# Side-chain preferences of a minibinder against TraO

The target is the conjugal transfer protein TraO from Chryseobacterium.

Target sequence: MNKKLIYMIVLLLLSLTVRAQRMLPKQKGIEANFGLLFTSDSQYYFVNTGIIIHTKKGNYHSYTLEYSRDNIPYRNTEIRIESYTAEAGYSLNLIANRTRNLMINSSLSATAGYEEINKGELLLYDGARLINQSSFVYGVSGKLSMEIYLSDRIVLLTSGKLQHLWNTSLSPLRCSVGIGIRFNL

Starting binder sequence: DEELKEKARKGYIVINLEDGVFILYNGKLAIYYDGPDPDELYEEAPDDLPEEAKEKMREIARIAKRERQ

Predicted complex (target, then binder):
Amino acid sequence: MNKKLIYMIVLLLLSLTVRAQRMLPKQKGIEANFGLLFTSDSQYYFVNTGIIIHTKKGNYHSYTLEYSRDNIPYRNTEIRIESYTAEAGYSLNLIANRTRNLMINSSLSATAGYEEINKGELLLYDGARLINQSSFVYGVSGKLSMEIYLSDRIVLLTSGKLQHLWNTSLSPLRCSVGIGIRFNL
Amino acid sequence: DEELKEKARKGYIVINLEDGVFILYNGKLAIYYDGPDPDELYEEAPDDLPEEAKEKMREIARIAKRERQ
């Protein structure tokens, strides 16, 4: 990457910090989250990244891309289930302290994406055949988040998500927890 | 075969064997062999699975056995 481009990006970000006021209409943020799902006996994790667009008083539109992975034990191997999903939703501020540097938000989102079964491999090591096929998945999600402003631009996130997906080979109802960081631009 | 795939996409992982079928729900293994007798199902499942889920898995196993014939 060109050093001049890097410097321009850094200067732009620094200038936003000097003039930034929190939660202004149309102020944008970038976030990333990592978490775990607790709806099966297997290990399941997700990572996501996205943008938010502030509207008013701590409310915002949210648009995210998520990768998740579940390894389901089968005899001496694991069946890998991966998901590549997009979410779009709206978050409402429910509770804020006086300085608005600690907030609790609730959001509702629509989700759609692709669920890949065992890297597309149907024949297992023991000669067994997986009936499941990779498929389009879709659904809805509800999220409750605690948002802690460490500065005007840096927000620490913790969240719980309840999701219902259709057309999935995994549990349709999913509960997960995650942590993350948002950088307001 | 499309009926079986559609049922699997409701939260079940279905694995066909030469002489039986494995079905998982919520990451919990339930084993339904259909054996050489076309009318017989053999079931090995953890005690903590709901009976409704077991009935659905039995339905999936019967479909897999029927399509094999």
């Amino acid at each position: 990457m060109n050093k001049k481009l890097i410097y321009m990006i850094v200067l732009l970000l620094l200038s936003l910090t000097v003039r930034a006021q929190r939660m202004l209409p149309k102020q944008k943020g970038i976030e990333a989250n990592f978490g775990l799902l607790f709806t099966s006996d297997s290990q399941y994790y997700f990572v996501n990244t996205g943008i938010i667009i502030h509207t008013k008083k701590g409310n915002y539109h949210s648009y995210t891309l998520e990768y998740s992975r579940d390894n389901i034990p089968y005899r001496n191997t694991e069946i890998r289930i991966e998901s590549y999903t997009a979410e779009a939703g709206y978050s409402l501020n429910l509770i804020a302290n006086r300085t608005r540097n600690l907030m609790i938000n609730s959001s509702l989102s629509a989700t759609a994406g692709y669920e890949e079964i065992n890297k597309g491999e149907l024949l297992l090591y023991d000669g067994a055949r997986l009936i499941n096929q990779s498929s389009f998945v879709y659904g809805v999600s509800g999220k409750l988040s605690m948002e802690i402003y460490l500065s005007d631009r840096i927000v620490l996130l913790t969240s719980g998500k309840l999701q219902h997906l259709w057309n999935t080979s995994l549990s349709p109802l999913r509960c997960s927890v995650g942590i993350g960081i948002r950088f307001n631009l | 075969d499309e009926e079986l795939k559609e049922k699997a996409r409701k939260g079940y992982i279905v694995i066909n064997l030469e002489d039986g079928v494995f079905i998982l729900y919520n990451g919990k293994l339930a084993i339904y062999y259909d054996g050489p007798d076309p009318d017989e199902l053999y079931e090995e499942a953890p005690d903590d699975l709901p009976e409704e889920a077991k009935e659905k898995m039995r339905e999936i196993a019967r479909i897999a056995k029927r399509e094999r014939q």

All structures and binding outcomes described here are computed predictions, and none has been measured experimentally.

## The binder's strands and the adjoining loop

In round 1, the L17P variant is predicted to bind far more weakly than its parent, the starting design. Leu17, in the binder's first strand, rests against target Ala128, whereas the proline variant cannot be placed reliably on the target. Proline restricts the backbone and lacks an amide hydrogen, so it probably distorts the strand beside binder Asn16, which pairs with the backbone of target Arg129. The swap is dropped.

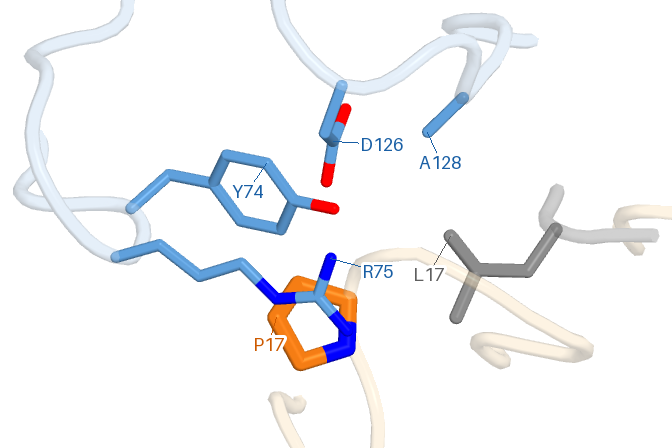
L17P laid onto the parent's pose, with the old side chain in gray, the new one in orange and target Tyr74, Arg75, Asp126 and Ala128 in blue. Each close-up shows one of several predicted models, with close polar atoms joined by dashes; the discussion ignores those that don't recur across predictions.

For Y12Q, in round 2, the prediction is that binding deteriorates sharply. Binder Tyr12 lies in the loop before the first strand and makes a backbone hydrogen bond with target Asn132. With glutamine, no dependable binding mode emerges. Glutamine could offer the same backbone bond, so the contacts do not explain the loss. Tyr12 stays.

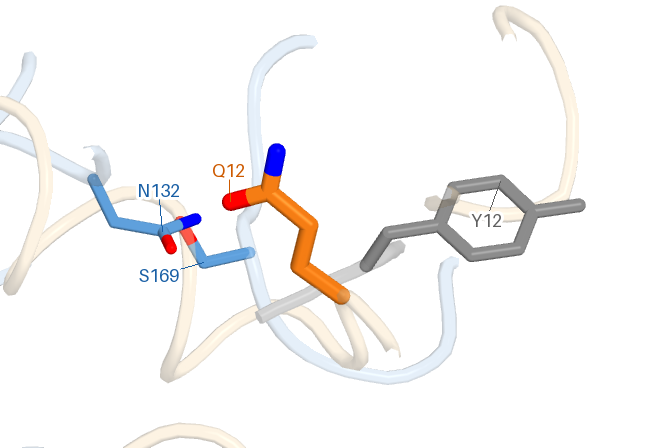
Y12Q superimposed on the parent's pose, with target Asn132 and Ser169.

Round 3 tests F22P, which amounts to a loss for predicted binding. Phe22, in the binder's second strand, lies against target Tyr74 and Arg75, and the variant's position on the target is uncertain. Proline may both give up those contacts and disturb the strand. The parent is retained.

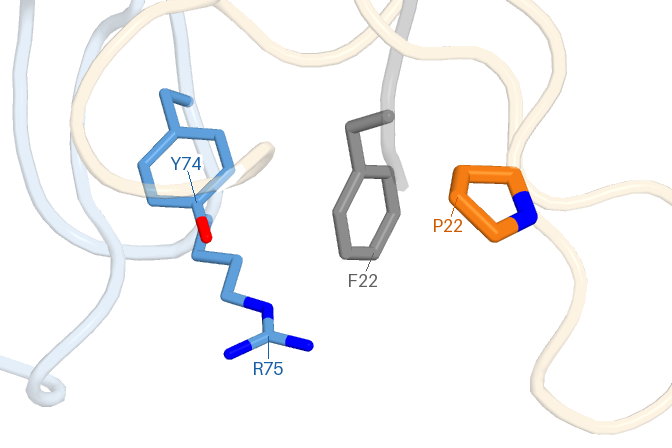
F22P laid onto the parent's pose, beside target Tyr74 and Arg75.

Round 4 brings I13N: a worse binder, as modelled. Ile13, in the binder's first strand, only grazes target Ile72, Ile79, Ile81, Leu130, Asn132, Ser169 and Leu170, and the asparagine variant has no well-defined placement. Light as these contacts are, the surroundings are largely hydrophobic, and an amide would probably shed water there with little compensation. Ile13 is kept.

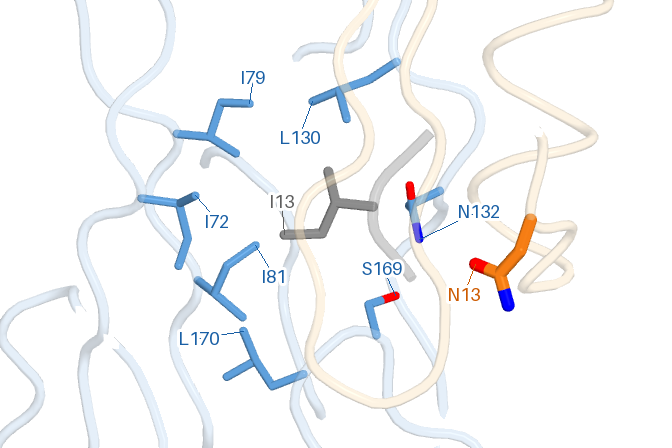
I13N overlaid on the parent's pose, among target Ile72, Ile79, Ile81, Leu130, Asn132, Ser169 and Leu170.

In round 5, the computed effect of L17R on binding is favorable. Where binder Leu17 leans on target Ala128, arginine forms a salt bridge with target Asp126 and a hydrogen bond to Tyr74. These polar links appear to outweigh the nearby positive charge of target Arg75, and arginine, unlike proline, fits readily into a strand. Elsewhere, binder Ala8 gains contact with target Asn132 and binder Ile13 with Asn132 and Ser169, while binder Phe22 loses touch with Arg75. The L17R design becomes the parent.

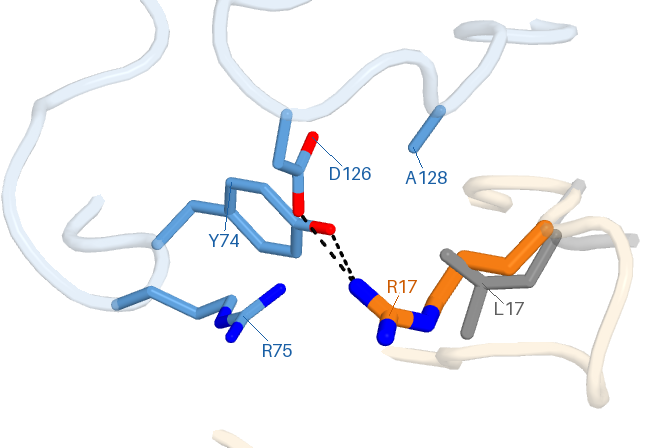
L17R with target Tyr74, Arg75, Asp126 and Ala128.

The V14F variant of round 6 is expected to be a much weaker binder than this parent. Val14, in the binder's first strand, pairs backbone to backbone with target Ile131, nestles against that residue and makes a backbone hydrogen bond with Asn132. The phenylalanine variant yields no trustworthy complex. Valine is compact and favors strands, and a large ring plausibly keeps the paired backbones from approaching closely. The swap is discarded.

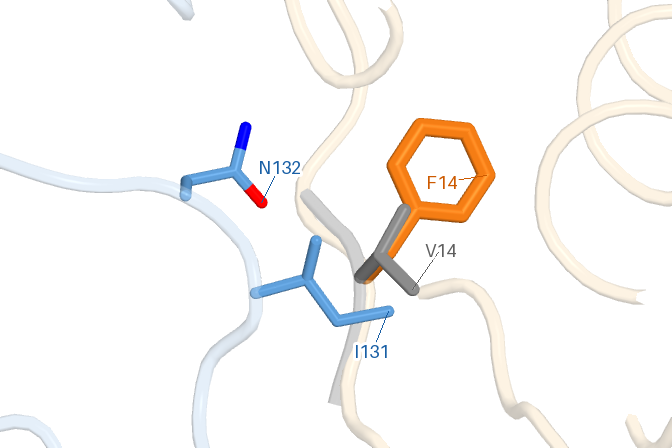
V14F beside target Ile131 and Asn132.

## Backbone and side-chain contacts around the first strand

With G11L, in round 7, modelled binding deteriorates severely. Gly11, in the binder's loop, forms main-chain hydrogen bonds with the backbone of target Ser169 and Leu170. Leucine leaves the binder without a reliable docking position. So close an approach may allow no room for a side chain, or the loop may need backbone angles that glycine adopts most easily. The parent stands.

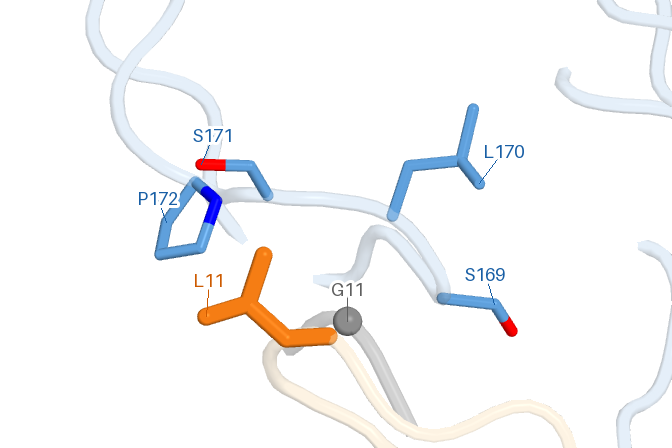
G11L with target Ser169, Leu170, Ser171 and Pro172.

Round 8 tests G11V, a large loss for predicted binding. The parent's backbone bonds to target Ser169 and Leu170 again give way to an unresolved arrangement. Valine is smaller than leucine but branches closer to the backbone, so either crowding or strain could account for both results. Binder Gly11 remains.

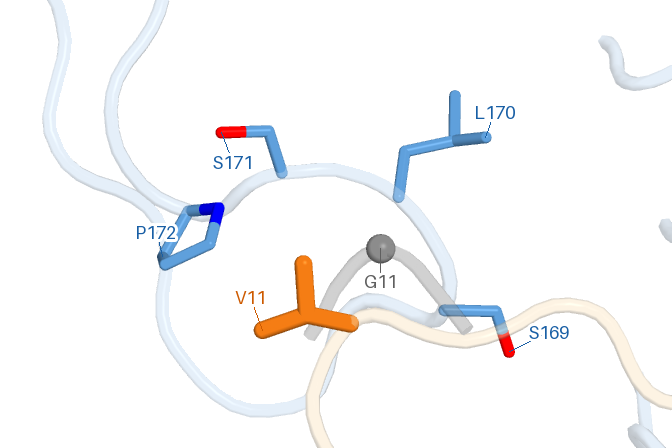
G11V with target Ser169, Leu170, Ser171 and Pro172.

Round 9 brings I15Q: a far worse binder, by prediction. Ile15, in the binder's first strand, sits against a hydrophobic patch formed by target Tyr74, Ile79 and Leu124. The glutamine variant cannot be positioned with any assurance, probably because a flexible polar side chain is a poor match for this nonpolar surface. Ile15 is retained.

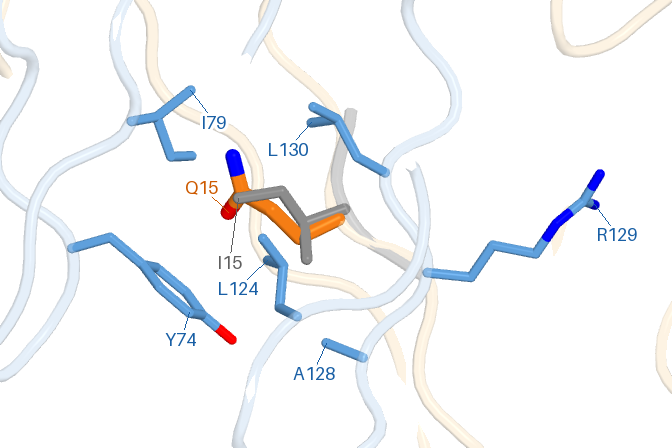
I15Q among target Tyr74, Ile79, Leu124, Ala128, Arg129 and Leu130.

## The amino terminus, first helix and following loop

In round 10, D1A has essentially no computed effect on binding. Asp1, at the binder's amino terminus, forms a salt bridge with target Arg129, whereas alanine makes no lasting contact with the target. An ion pair at a chain end is often mobile and well solvated, which may be why this one counts for little. The swap is not carried forward.

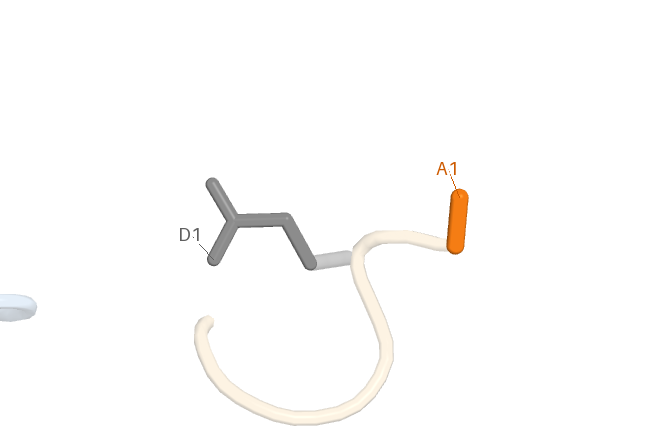
D1A with the parent laid onto the variant's pose and no target residue near enough to be drawn.

The K10N variant of round 11 is predicted to bind more strongly than the parent. At this position in the binder's loop, lysine and asparagine both bond to the backbone of target Thr168 through their own backbone, and both touch Pro172. Farther away, binder Phe22 regains its contact with target Arg75. The local contacts do not explain the gain, although asparagine's affinity for turn conformations might help shape the loop. K10N joins L17R in the parent.

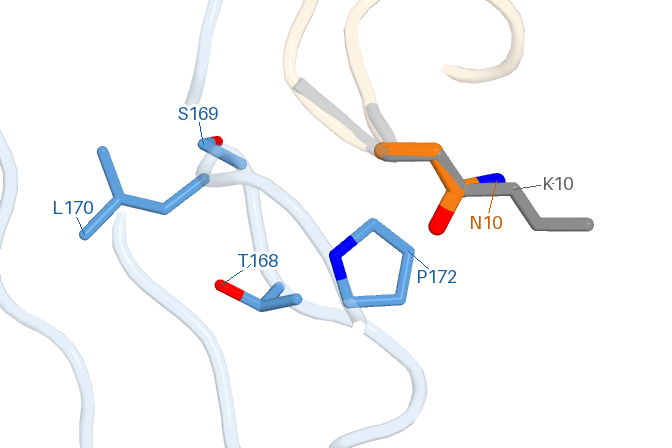
K10N with target Thr168, Ser169, Leu170 and Pro172.

For L4G, in round 12, the prediction is that binding deteriorates greatly. Leu4, in the binder's first helix, presses against target Ile131, which glycine scarcely reaches. Contacts also lapse between binder Ala8 and target Ile131 and between binder Ile13 and target Asn132, although binder Arg9 settles against target Asn167. Glycine probably removes hydrophobic cover from Ile131 and may also loosen the helix. Leu4 stays.

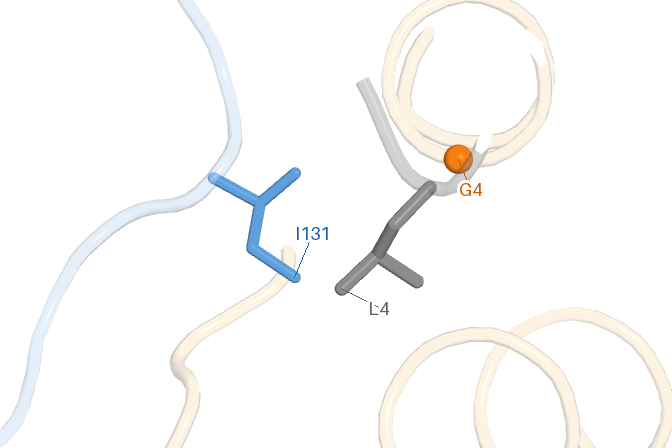
L4G beside target Ile131.

Round 13 tests N10W, which comes out as a loss for modelled binding. Like binder Asn10, tryptophan keeps the backbone bond to target Thr168 and the contact with Pro172, and it also reaches target Trp166. Added contact therefore need not mean a better design. Since asparagine outperforms both lysine and tryptophan, a small residue suited to turns may matter more here than extra surface. Asn10 is kept.

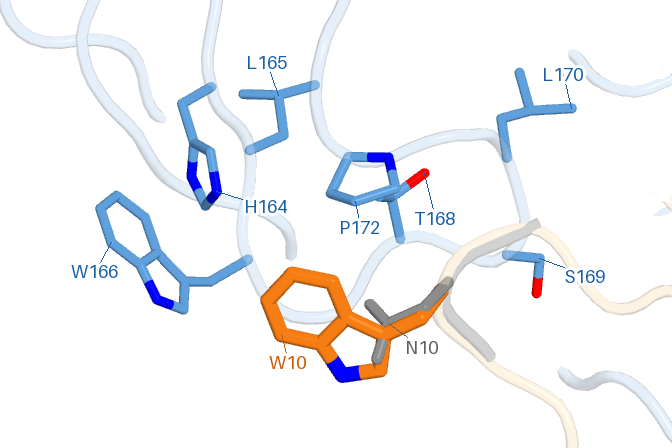
N10W with target His164, Leu165, Trp166, Thr168, Ser169, Leu170 and Pro172.

## The target loops at Arg75 and Asn167

In round 14, the predicted effect of F22E on binding is favorable. Binder Phe22 simply lies against target Tyr74 and Arg75, whereas glutamate stays against Tyr74, hydrogen-bonds to it and forms a salt bridge with Arg75. Target Tyr74 also picks up a contact from binder Leu29, and its hydrogen bond with binder Arg17, seen in round 5, reappears. A carboxylate suits both a tyrosine hydroxyl and an arginine, and it may ease the repulsion between binder Arg17 and target Arg75. Unlike proline, glutamate should also leave the strand's backbone intact. F22E is carried forward.

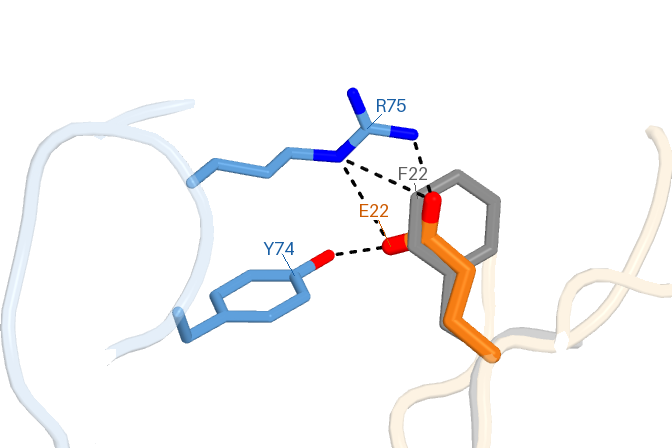
F22E with target Tyr74 and Arg75.

The R9A variant of round 15 is about the same as the parent in computed binding. Arg9, in the binder's loop, hydrogen-bonds to target Asn167, while alanine only brushes target Asn132, Thr168 and Ser169. The lost bond seems to contribute little, perhaps because water can replace it. The parent keeps Arg9.

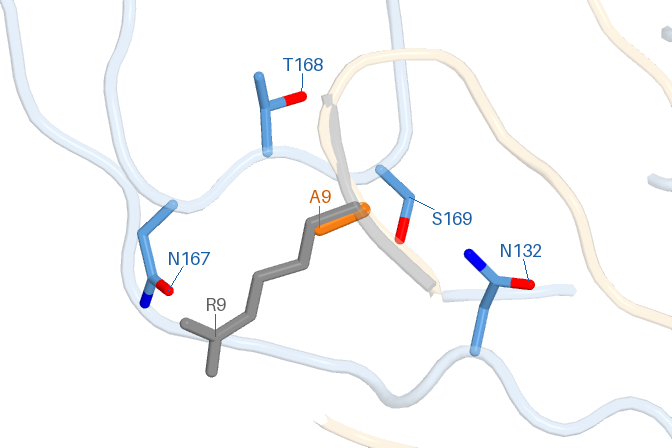
R9A with target Asn132, Asn167, Thr168 and Ser169.

## The interface as a whole

The best design combines L17R, K10N and F22E. It is predicted to bind far better than the starting design, and its interface is modelled with confidence.

Final binder sequence: DEELKEKARNGYIVINREDGVEILYNGKLAIYYDGPDPDELYEEAPDDLPEEAKEKMREIARIAKRERQ

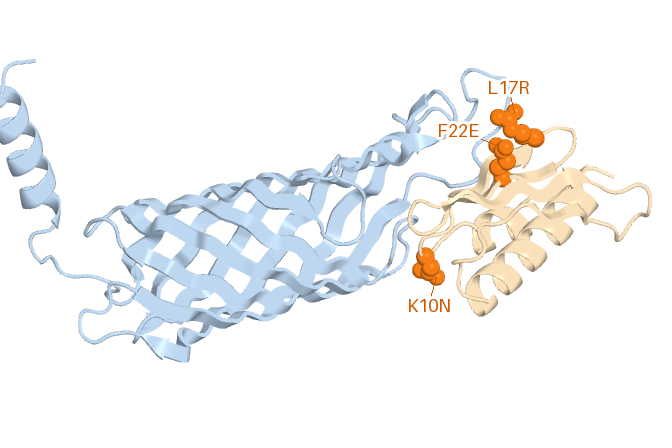
The whole final complex, with the target in pale blue, the binder in pale orange and the side chains changed by K10N, L17R and F22E as orange spheres.

The predictions favor a binder whose backbone lies closely along the target's loops. Binder Val14 and Asn16 pair with target Ile131 and Arg129, while binder Asn10 and Gly11 bond to the stretch from target Thr168 to Leu170. Among the residues tried, this arrangement does best with a compact valine at binder position 14, asparagine at 10 and glycine at 11. Tyrosine is strongly preferred to glutamine at 12, for reasons the contacts leave open.

Around this backbone pairing, the predictions favor aliphatic side chains: binder Leu4 against target Ile131, binder Ile13 near target Ile72, and binder Ile15 on target Tyr74, Ile79 and Leu124. Near the target's Arg75 they favor complementary charges, with binder Arg17 facing target Asp126, binder Glu22 facing Arg75, and both bonding to Tyr74. The polar contacts of binder Asp1 and Arg9 each appear dispensable. The changes to avoid, as modelled, are proline at strand positions 17 and 22, polar amides at 13 and 15, glycine at helix position 4, and added bulk at 10, 11 and 14, where the two backbones meet.